# An antibody Fv against a Noviherbaspirillum NTF2 family protein

A glutamate sits on a strand of this target, directly after a lysine and close to both a helix end and a few hydrophobic side chains. The target is a nuclear transport factor 2 (NTF2) family protein from Noviherbaspirillum, possibly just one domain of it, and the binder is an antibody Fv. All structures and outcomes here are computed, so any statement about binding is a prediction from a modelled interface and not a measurement.

Target sequence: MYGFELCRQYQDAINKGNLEQIMTLFAENASVSAPLTGRSTARKFHEWLFGTTKETITRLRCVFQSLDNNASLAMQLHYTWILNNGKTLEFDGVMIFEFSADRKTISKLTIIYDTEPIRTHVSQHALAAIR

Starting design: VH: EVKLHQSGAELVNPGASVKISCKAPGYTIANNYMEWVKQRPGHGLEWIGEINMKKGVTNYNEKFKDKATFTADTSSNTAYMQLSSLTSDDSAVYYCAKKRARYWGQGTTVTVSS VL: DIELTQSPSSMYASLGERVTITCKASQDISIKLNWFQQKPGKSPKTLIYHATNLGDGVPSRFSGSGSGQDYSLIISSLEFEDMGIYYCLQYHDNPLTFGGGTKLELK

A model of the two together, with the target as the first chain:
């Protein structure tokens, strides 16, 4: 399965909260498109995530591969966010990975989840910080 | 792996104060909090509290509010815990920890002489 | 404060045996539980975080399970190096609280 090991490394790096390890997995101009933040650089997105949460933990539920020859991968994940005010949010979501031509880095990450149970708890500063 | 390095063992007199340090790695870790835990011989573990190493915000376990004071030096990635008005009940091994006690320092033994 | 009750408080087991240690919380902690091992004179070493996630460098014979109030640490095939004291801890609410420990000894 193309890129699966890279996606697992990304999940591990997220669970460790190691920003510099995360950045080694992304191509130089890679982007992240996510709820609440829209499209941003990989560095800006992860800085927002780790600034917004005291703890971020993901648990893998399932992995999907695209049927097309340019294999995209999707991970169905369970998120636990512990916010800086101590509030805990739990929700499911999907991460969709696109890879560089040499398949050694992530070129684009698309994150999808329902924002309704989350928005009121993270909306005041974090949304203003990212374009 | 995250490696937390604590200051060495302390032998102190009753009524004195002691300050323990804990140095974190220089790279960014998502959780900016440093936590402190007490372990007495033959007793359980007790969470003392935490400090945000960048913002200085503290949260104390009520049991330790008048015993422990947390500070941090962002430039050296070092957190400090000061224990005041020491008694024999304060003799323990003290750990620093990160990521909700996922990563642990090596421990600092404090012995309060009688 | 959330209380954690570990069972058993101590046990003997043989090499190769499957070992199960349990931790019961006084309320639903939504899988916000770690397991760690402590050997005499040593600092804690996390084995399992977030109820089921294997810690760095931890052998695959360790696993965690559970939800709600009931959690288990499982060693699928006991090895000599697994002797020590095992603790659970919860991070659902402050203060963080710890189980009383389970001492695991070779039979």

Numbering is sequential along each chain. Binder residues are marked VH or VL, and all others belong to the target. The starting design cannot be placed on the target with confidence, and each step modifies the running best.

## The heavy-chain loops and the light-chain framework

Step 1 makes VH I29Y/N31D in CDR-H1 and VH R100K in CDR-H3, and the modelled interface deteriorates. The set adds an aromatic ring and a negative charge and exchanges one basic side chain for another. With neither version reliably docked, contacts cannot explain the result, and the starting design stays.

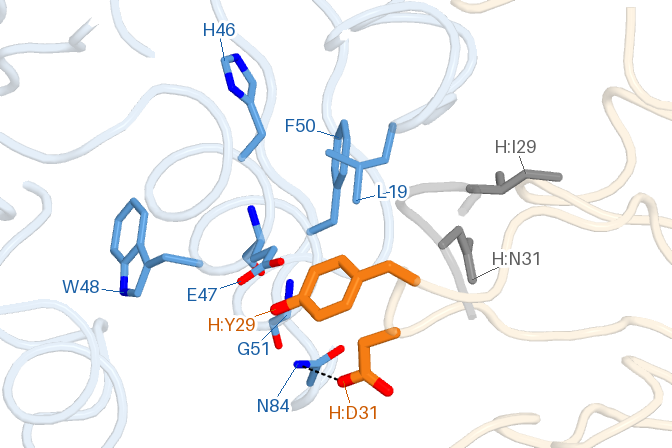
VH I29Y/N31D near target L19, F50 and G51, with the old binder laid onto the new pose, old side chains in gray, new ones in orange and target residues in blue. These views use one predicted model apiece and draw its polar contacts as dashes; the text goes by what most predictions agree on, which may be fewer bonds.

Step 2 tries VL Y49S, which is computed to be unfavorable. It shrinks a framework aromatic just before CDR-L2 to a small polar residue. The pose is still too uncertain to supply a reason, and the tyrosine is kept.

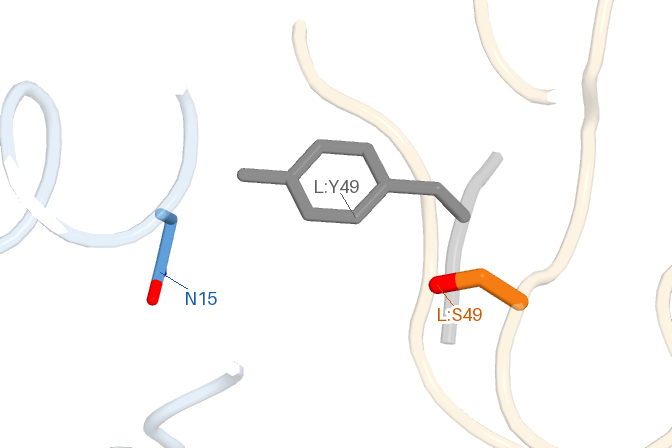
VL Y49S with target N15.

## The light chain near I57 and I82

With VL Y91L in step 3, the modelled interface improves. The leucine, in CDR-L3, has no consistent contact with the target, so no direct interaction accounts for the gain. This variant becomes the running best.

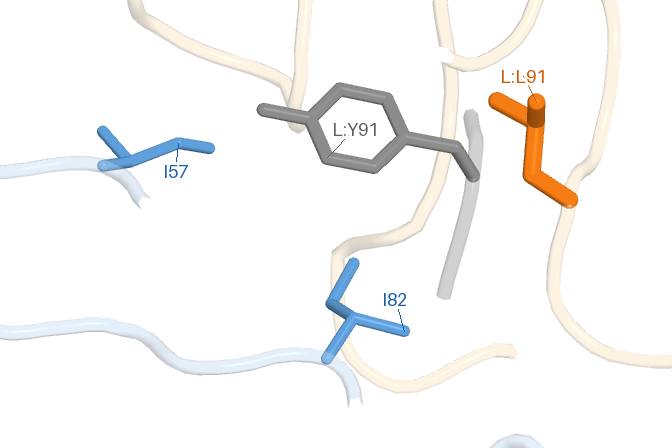
VL Y91L with target I57 and I82.

Step 4 combines VH N31S with VL N53F/L91Y, and the design is predicted to bind more tightly. In CDR-L2, VL N53 only grazed I57 and R59, whereas the phenylalanine rests against both. A flat ring suits a surface made of an isoleucine and the long stem of an arginine. The restored VL Y91 lies against I82, while VH S31 stays peripheral, brushing K54 as before and now G17 too.

Elsewhere, VH K99 forms a salt bridge with E55. VH R100 leaves K54, VL Y49 leaves I57, and VL K32 loses a hydrogen bond to the G86 backbone. No single substitution can take credit for so broad a rearrangement, and all three are carried forward.

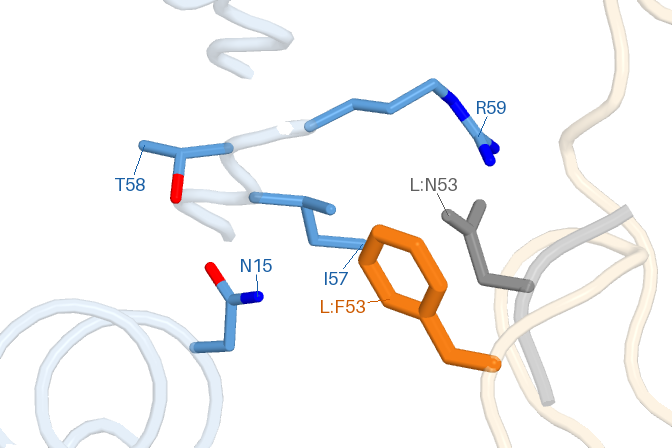
VL N53F with target N15, I57, T58 and R59.

## The strand from K54 to R59

Step 5 introduces VH Y33W alone, and it is computed to be favorable. The tyrosine in CDR-H1 already lay against K54. Tryptophan keeps that contact and also reaches the loop residue N84, both packing against it and forming a hydrogen bond. The larger ring system, with its polar NH, plausibly spans these neighbors better. VH R100 moves from E55 back to K54, and VL Y49 returns to I57. The tryptophan joins the running best.

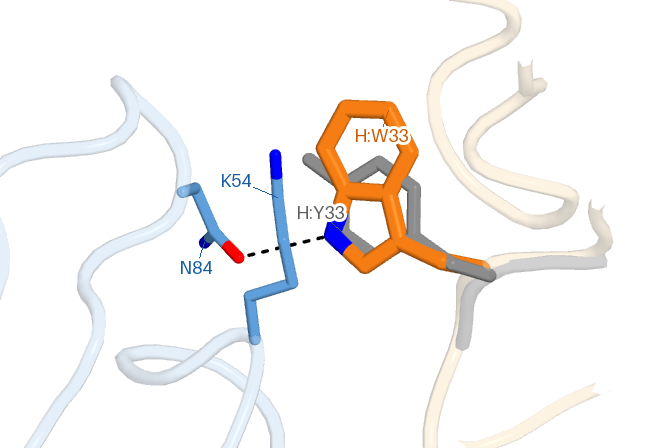
VH Y33W with target K54 and N84.

In step 6, VH N32H and VL T52D together improve the modelled interface. VL T52 made a hydrogen bond to R59, and the aspartate turns this into a salt bridge. VH N32 skimmed F50 and G51, while the histidine skims only G51. VH R100 also regains its packing on E55. Charge pairing with R59 is the likelier source of the gain, though it is not tested separately. Both substitutions are retained.

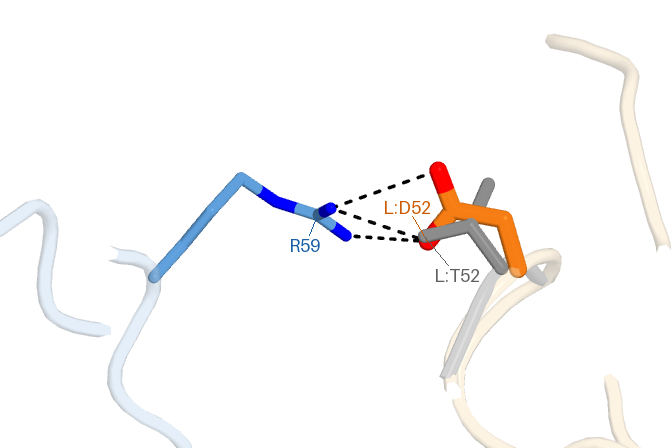
VL T52D with target R59.

Step 7 makes VH K99V, and the variant is predicted to bind more weakly. The valine in CDR-H3 still touches E55, but it cannot replace the lysine's salt bridge. CDR-H1 picks up contacts, with VH T28 packing on and backbone-bonding to L19 and VH I29 meeting N18, while VH A30 leaves F50 and VL H50 leaves T80. The new contacts apparently do not make up for the lost ones, particularly the charge pair. The lysine stays.

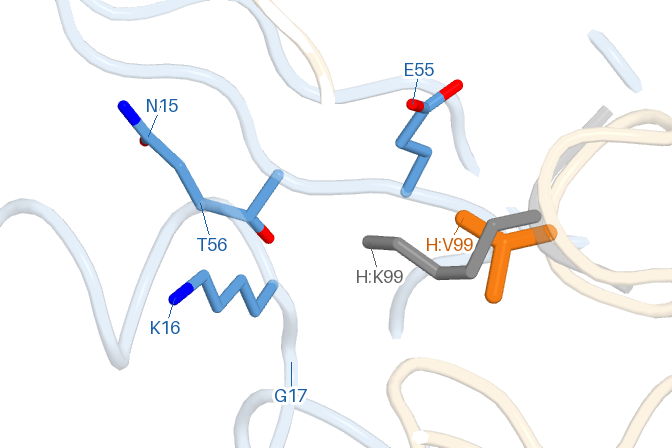
VH K99V with target N15, K16, G17, E55 and T56.

## Around N15, T80 and T88

Step 8 pairs VH R102K with VL K32F, and the modelled interface deteriorates sharply. In CDR-H3, the lysine preserves the arginine's salt bridge with E55 and its hydrogen bond to the N15 backbone. In CDR-L1, the phenylalanine gives up the hydrogen bond from VL K32 to T88 and lies against T80 and T88 instead. VH R100 loses its packing on E55, and VL H50 its packing on T80. The contacts cast more suspicion on the phenylalanine, but this step cannot separate the two. Neither is kept.

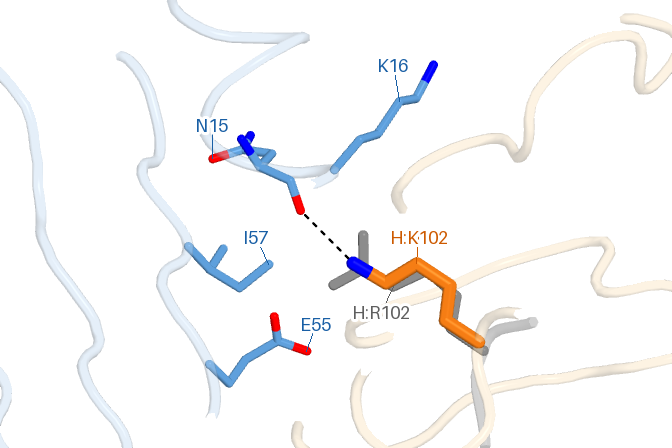
VH R102K with target N15, K16, E55 and I57.

Step 9 tests VL K32F by itself, and it is computed to be unfavorable. The same exchange of hydrogen bond for packing occurs, with the same losses at VH R100 and VL H50, although VH H32 now settles against G51. The threonine surface seems better served by a flexible hydrogen-bond donor than by a nonpolar ring. The decline is smaller than in step 8, suggesting that VH R102K added to the cost there. VL K32 remains.

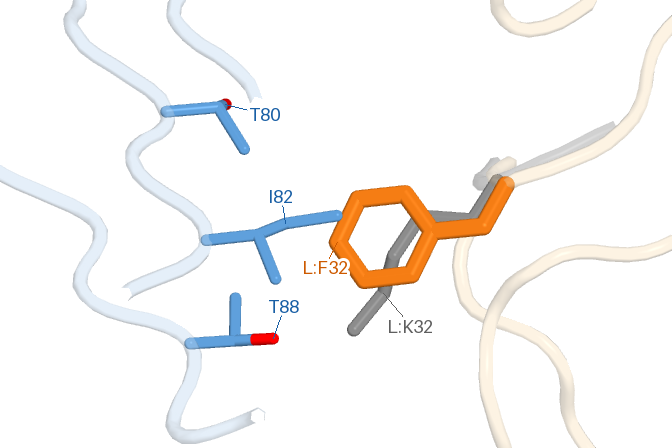
VL K32F with target T80, I82 and T88.

## The edges of the site and the helix end near G17

VL L54F, in step 10, leaves the modelled interface essentially unchanged. This CDR-L2 position makes no lasting contact as either leucine or phenylalanine. VH R100 again slips off E55, so that packing alone is probably worth little. The running best is not replaced.

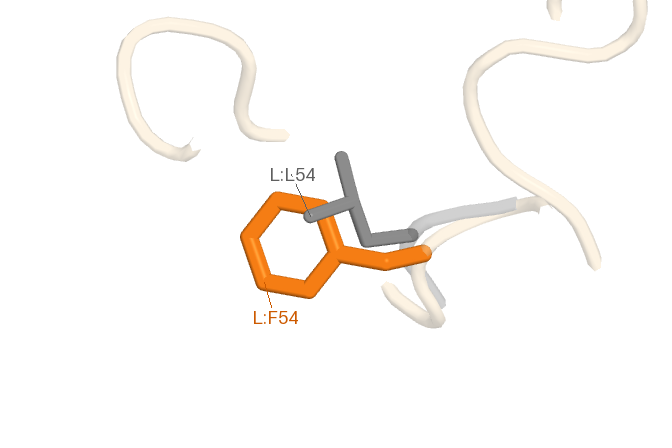
VL L54F, with no target residue close enough to be drawn.

Step 11 brings VH T28Y together with VL Y91L, and the design is predicted to bind much more weakly. VH T28 lightly touched G17, N18 and L19, and the bulkier tyrosine only brushes N18. VL L91 loses the tyrosine's packing on I82. VH R100 takes up contact with I82 and a salt bridge with E55, but VH K99 loses its own bridge to E55, and VL H50 leaves T80.

The same leucine helped in step 3, when the design had no reliable pose to lose. Its effect may depend on context, or VH T28Y may be responsible here. Both are discarded.

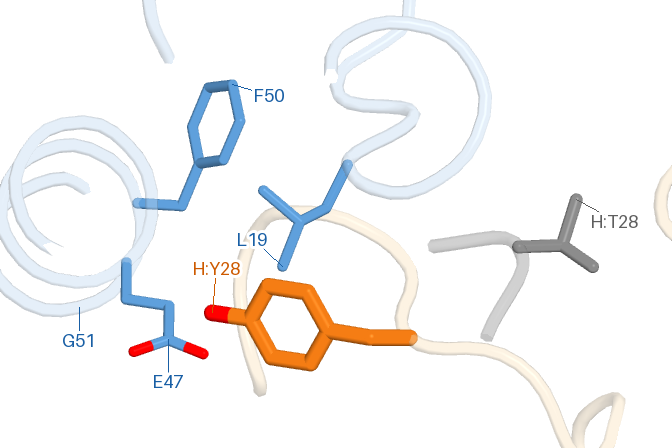
VH T28Y near target L19, E47, F50 and G51, with the old binder laid onto the new pose.

Step 12 makes VH V57D/R102K, with about the same predicted binding. VH position 57, in CDR-H2, has no steady contact before or after, and VH K102 again keeps the interactions with N15 and E55. VH A30 gains packing on L19, and VH Y103 packs on K16 and bonds to its backbone, without net benefit. Lysine thus seems tolerable at VH 102 in this setting, though step 8 argues for caution. The running best stands.

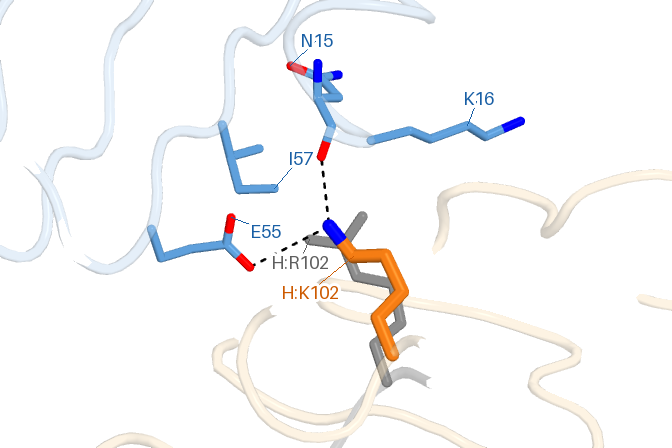
VH R102K with target N15, K16, E55 and I57.

With VH A30E in step 13, the modelled interface deteriorates. The alanine in CDR-H1 packed on F50 and made a backbone-to-backbone hydrogen bond with G17. Glutamate touches G17, N18, L19 and F50, but that hydrogen bond is gone, as is the packing of VH R100 on E55. A long, charged side chain probably disturbs the close approach of the backbones and is poorly matched to L19 and F50. The alanine is kept.

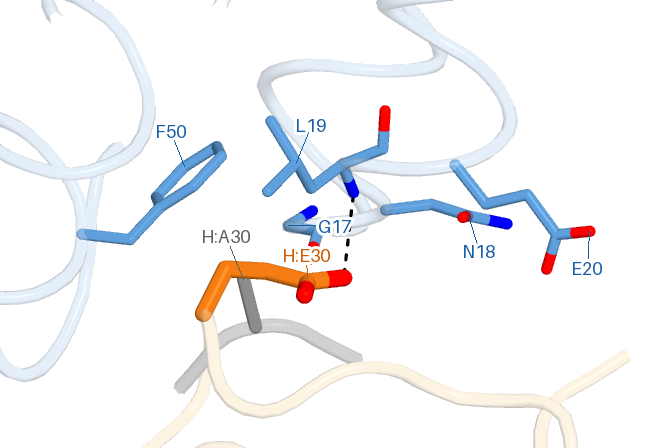
VH A30E with target G17, N18, L19, E20 and F50.

Step 14 combines VH K99F with VL K32F and is computed to be strongly unfavorable. VH F99 lies against K16, G17 and E55 but offers no countercharge. VL F32 again trades its hydrogen bond for packing on T80 and T88, and VH R100 comes away from E55. The loss exceeds that from VL K32F alone, which, together with step 7, points to a need for positive charge at VH 99. Neither substitution is carried forward.

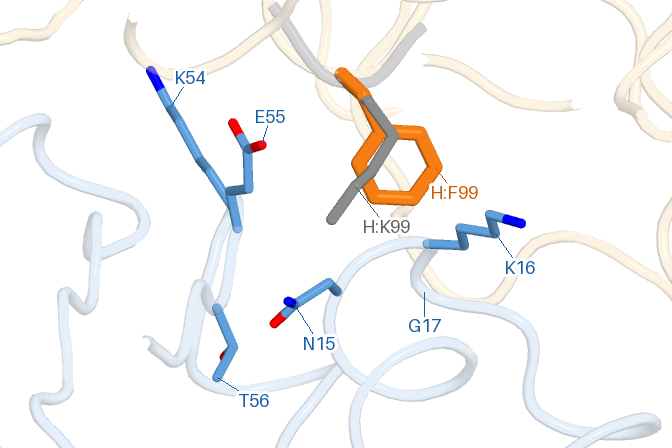
VH K99F with target N15, K16, G17, K54, E55 and T56.

## What the target wants

The best design is the one from step 6, carrying VH N31S/N32H/Y33W and VL T52D/N53F. It has a confidently modelled interface and is predicted to bind far more tightly than the starting design.

Final design: VH: EVKLHQSGAELVNPGASVKISCKAPGYTIASHWMEWVKQRPGHGLEWIGEINMKKGVTNYNEKFKDKATFTADTSSNTAYMQLSSLTSDDSAVYYCAKKRARYWGQGTTVTVSS VL: DIELTQSPSSMYASLGERVTITCKASQDISIKLNWFQQKPGKSPKTLIYHADFLGDGVPSRFSGSGSGQDYSLIISSLEFEDMGIYYCLQYHDNPLTFGGGTKLELK

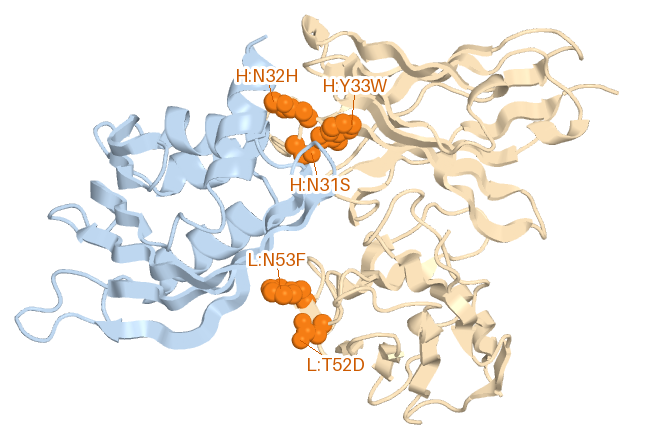
The whole final complex, with the target in pale blue, the binder in pale orange and side chains that differ from the start as orange spheres.

The predictions favor positive charge facing E55, supplied by VH K99 and VH R102, with the latter also bonding to the N15 backbone. The target's basic residues take acidic partners: VL D52 for R59, VH E50 for K54 and VL D56 for K16. The last two positions were never varied.

Aromatic side chains are favored where they have a suitable surface, as with VH W33 on K54 and N84, VL F53 on I57 and R59, and VL Y91 on I82. Of these, only the tryptophan's gain is isolated. VL H50 on I57 and T80 and VH Y27 on E20 add further packing. The models also prefer a small residue at VH 30, beside G17 and F50, and a hydrogen-bond donor at VL 32, facing T88.

Like charges remain close at VH R100 with K54 and at VL D56 with D12, and their cost is unknown. Substitutions that stay out of reach of the target, such as VL L54F, offer little once the pose is established. Above all, the predictions argue against giving up a salt bridge or hydrogen bond at VH 99, VH 30 or VL 32 in exchange for more packing.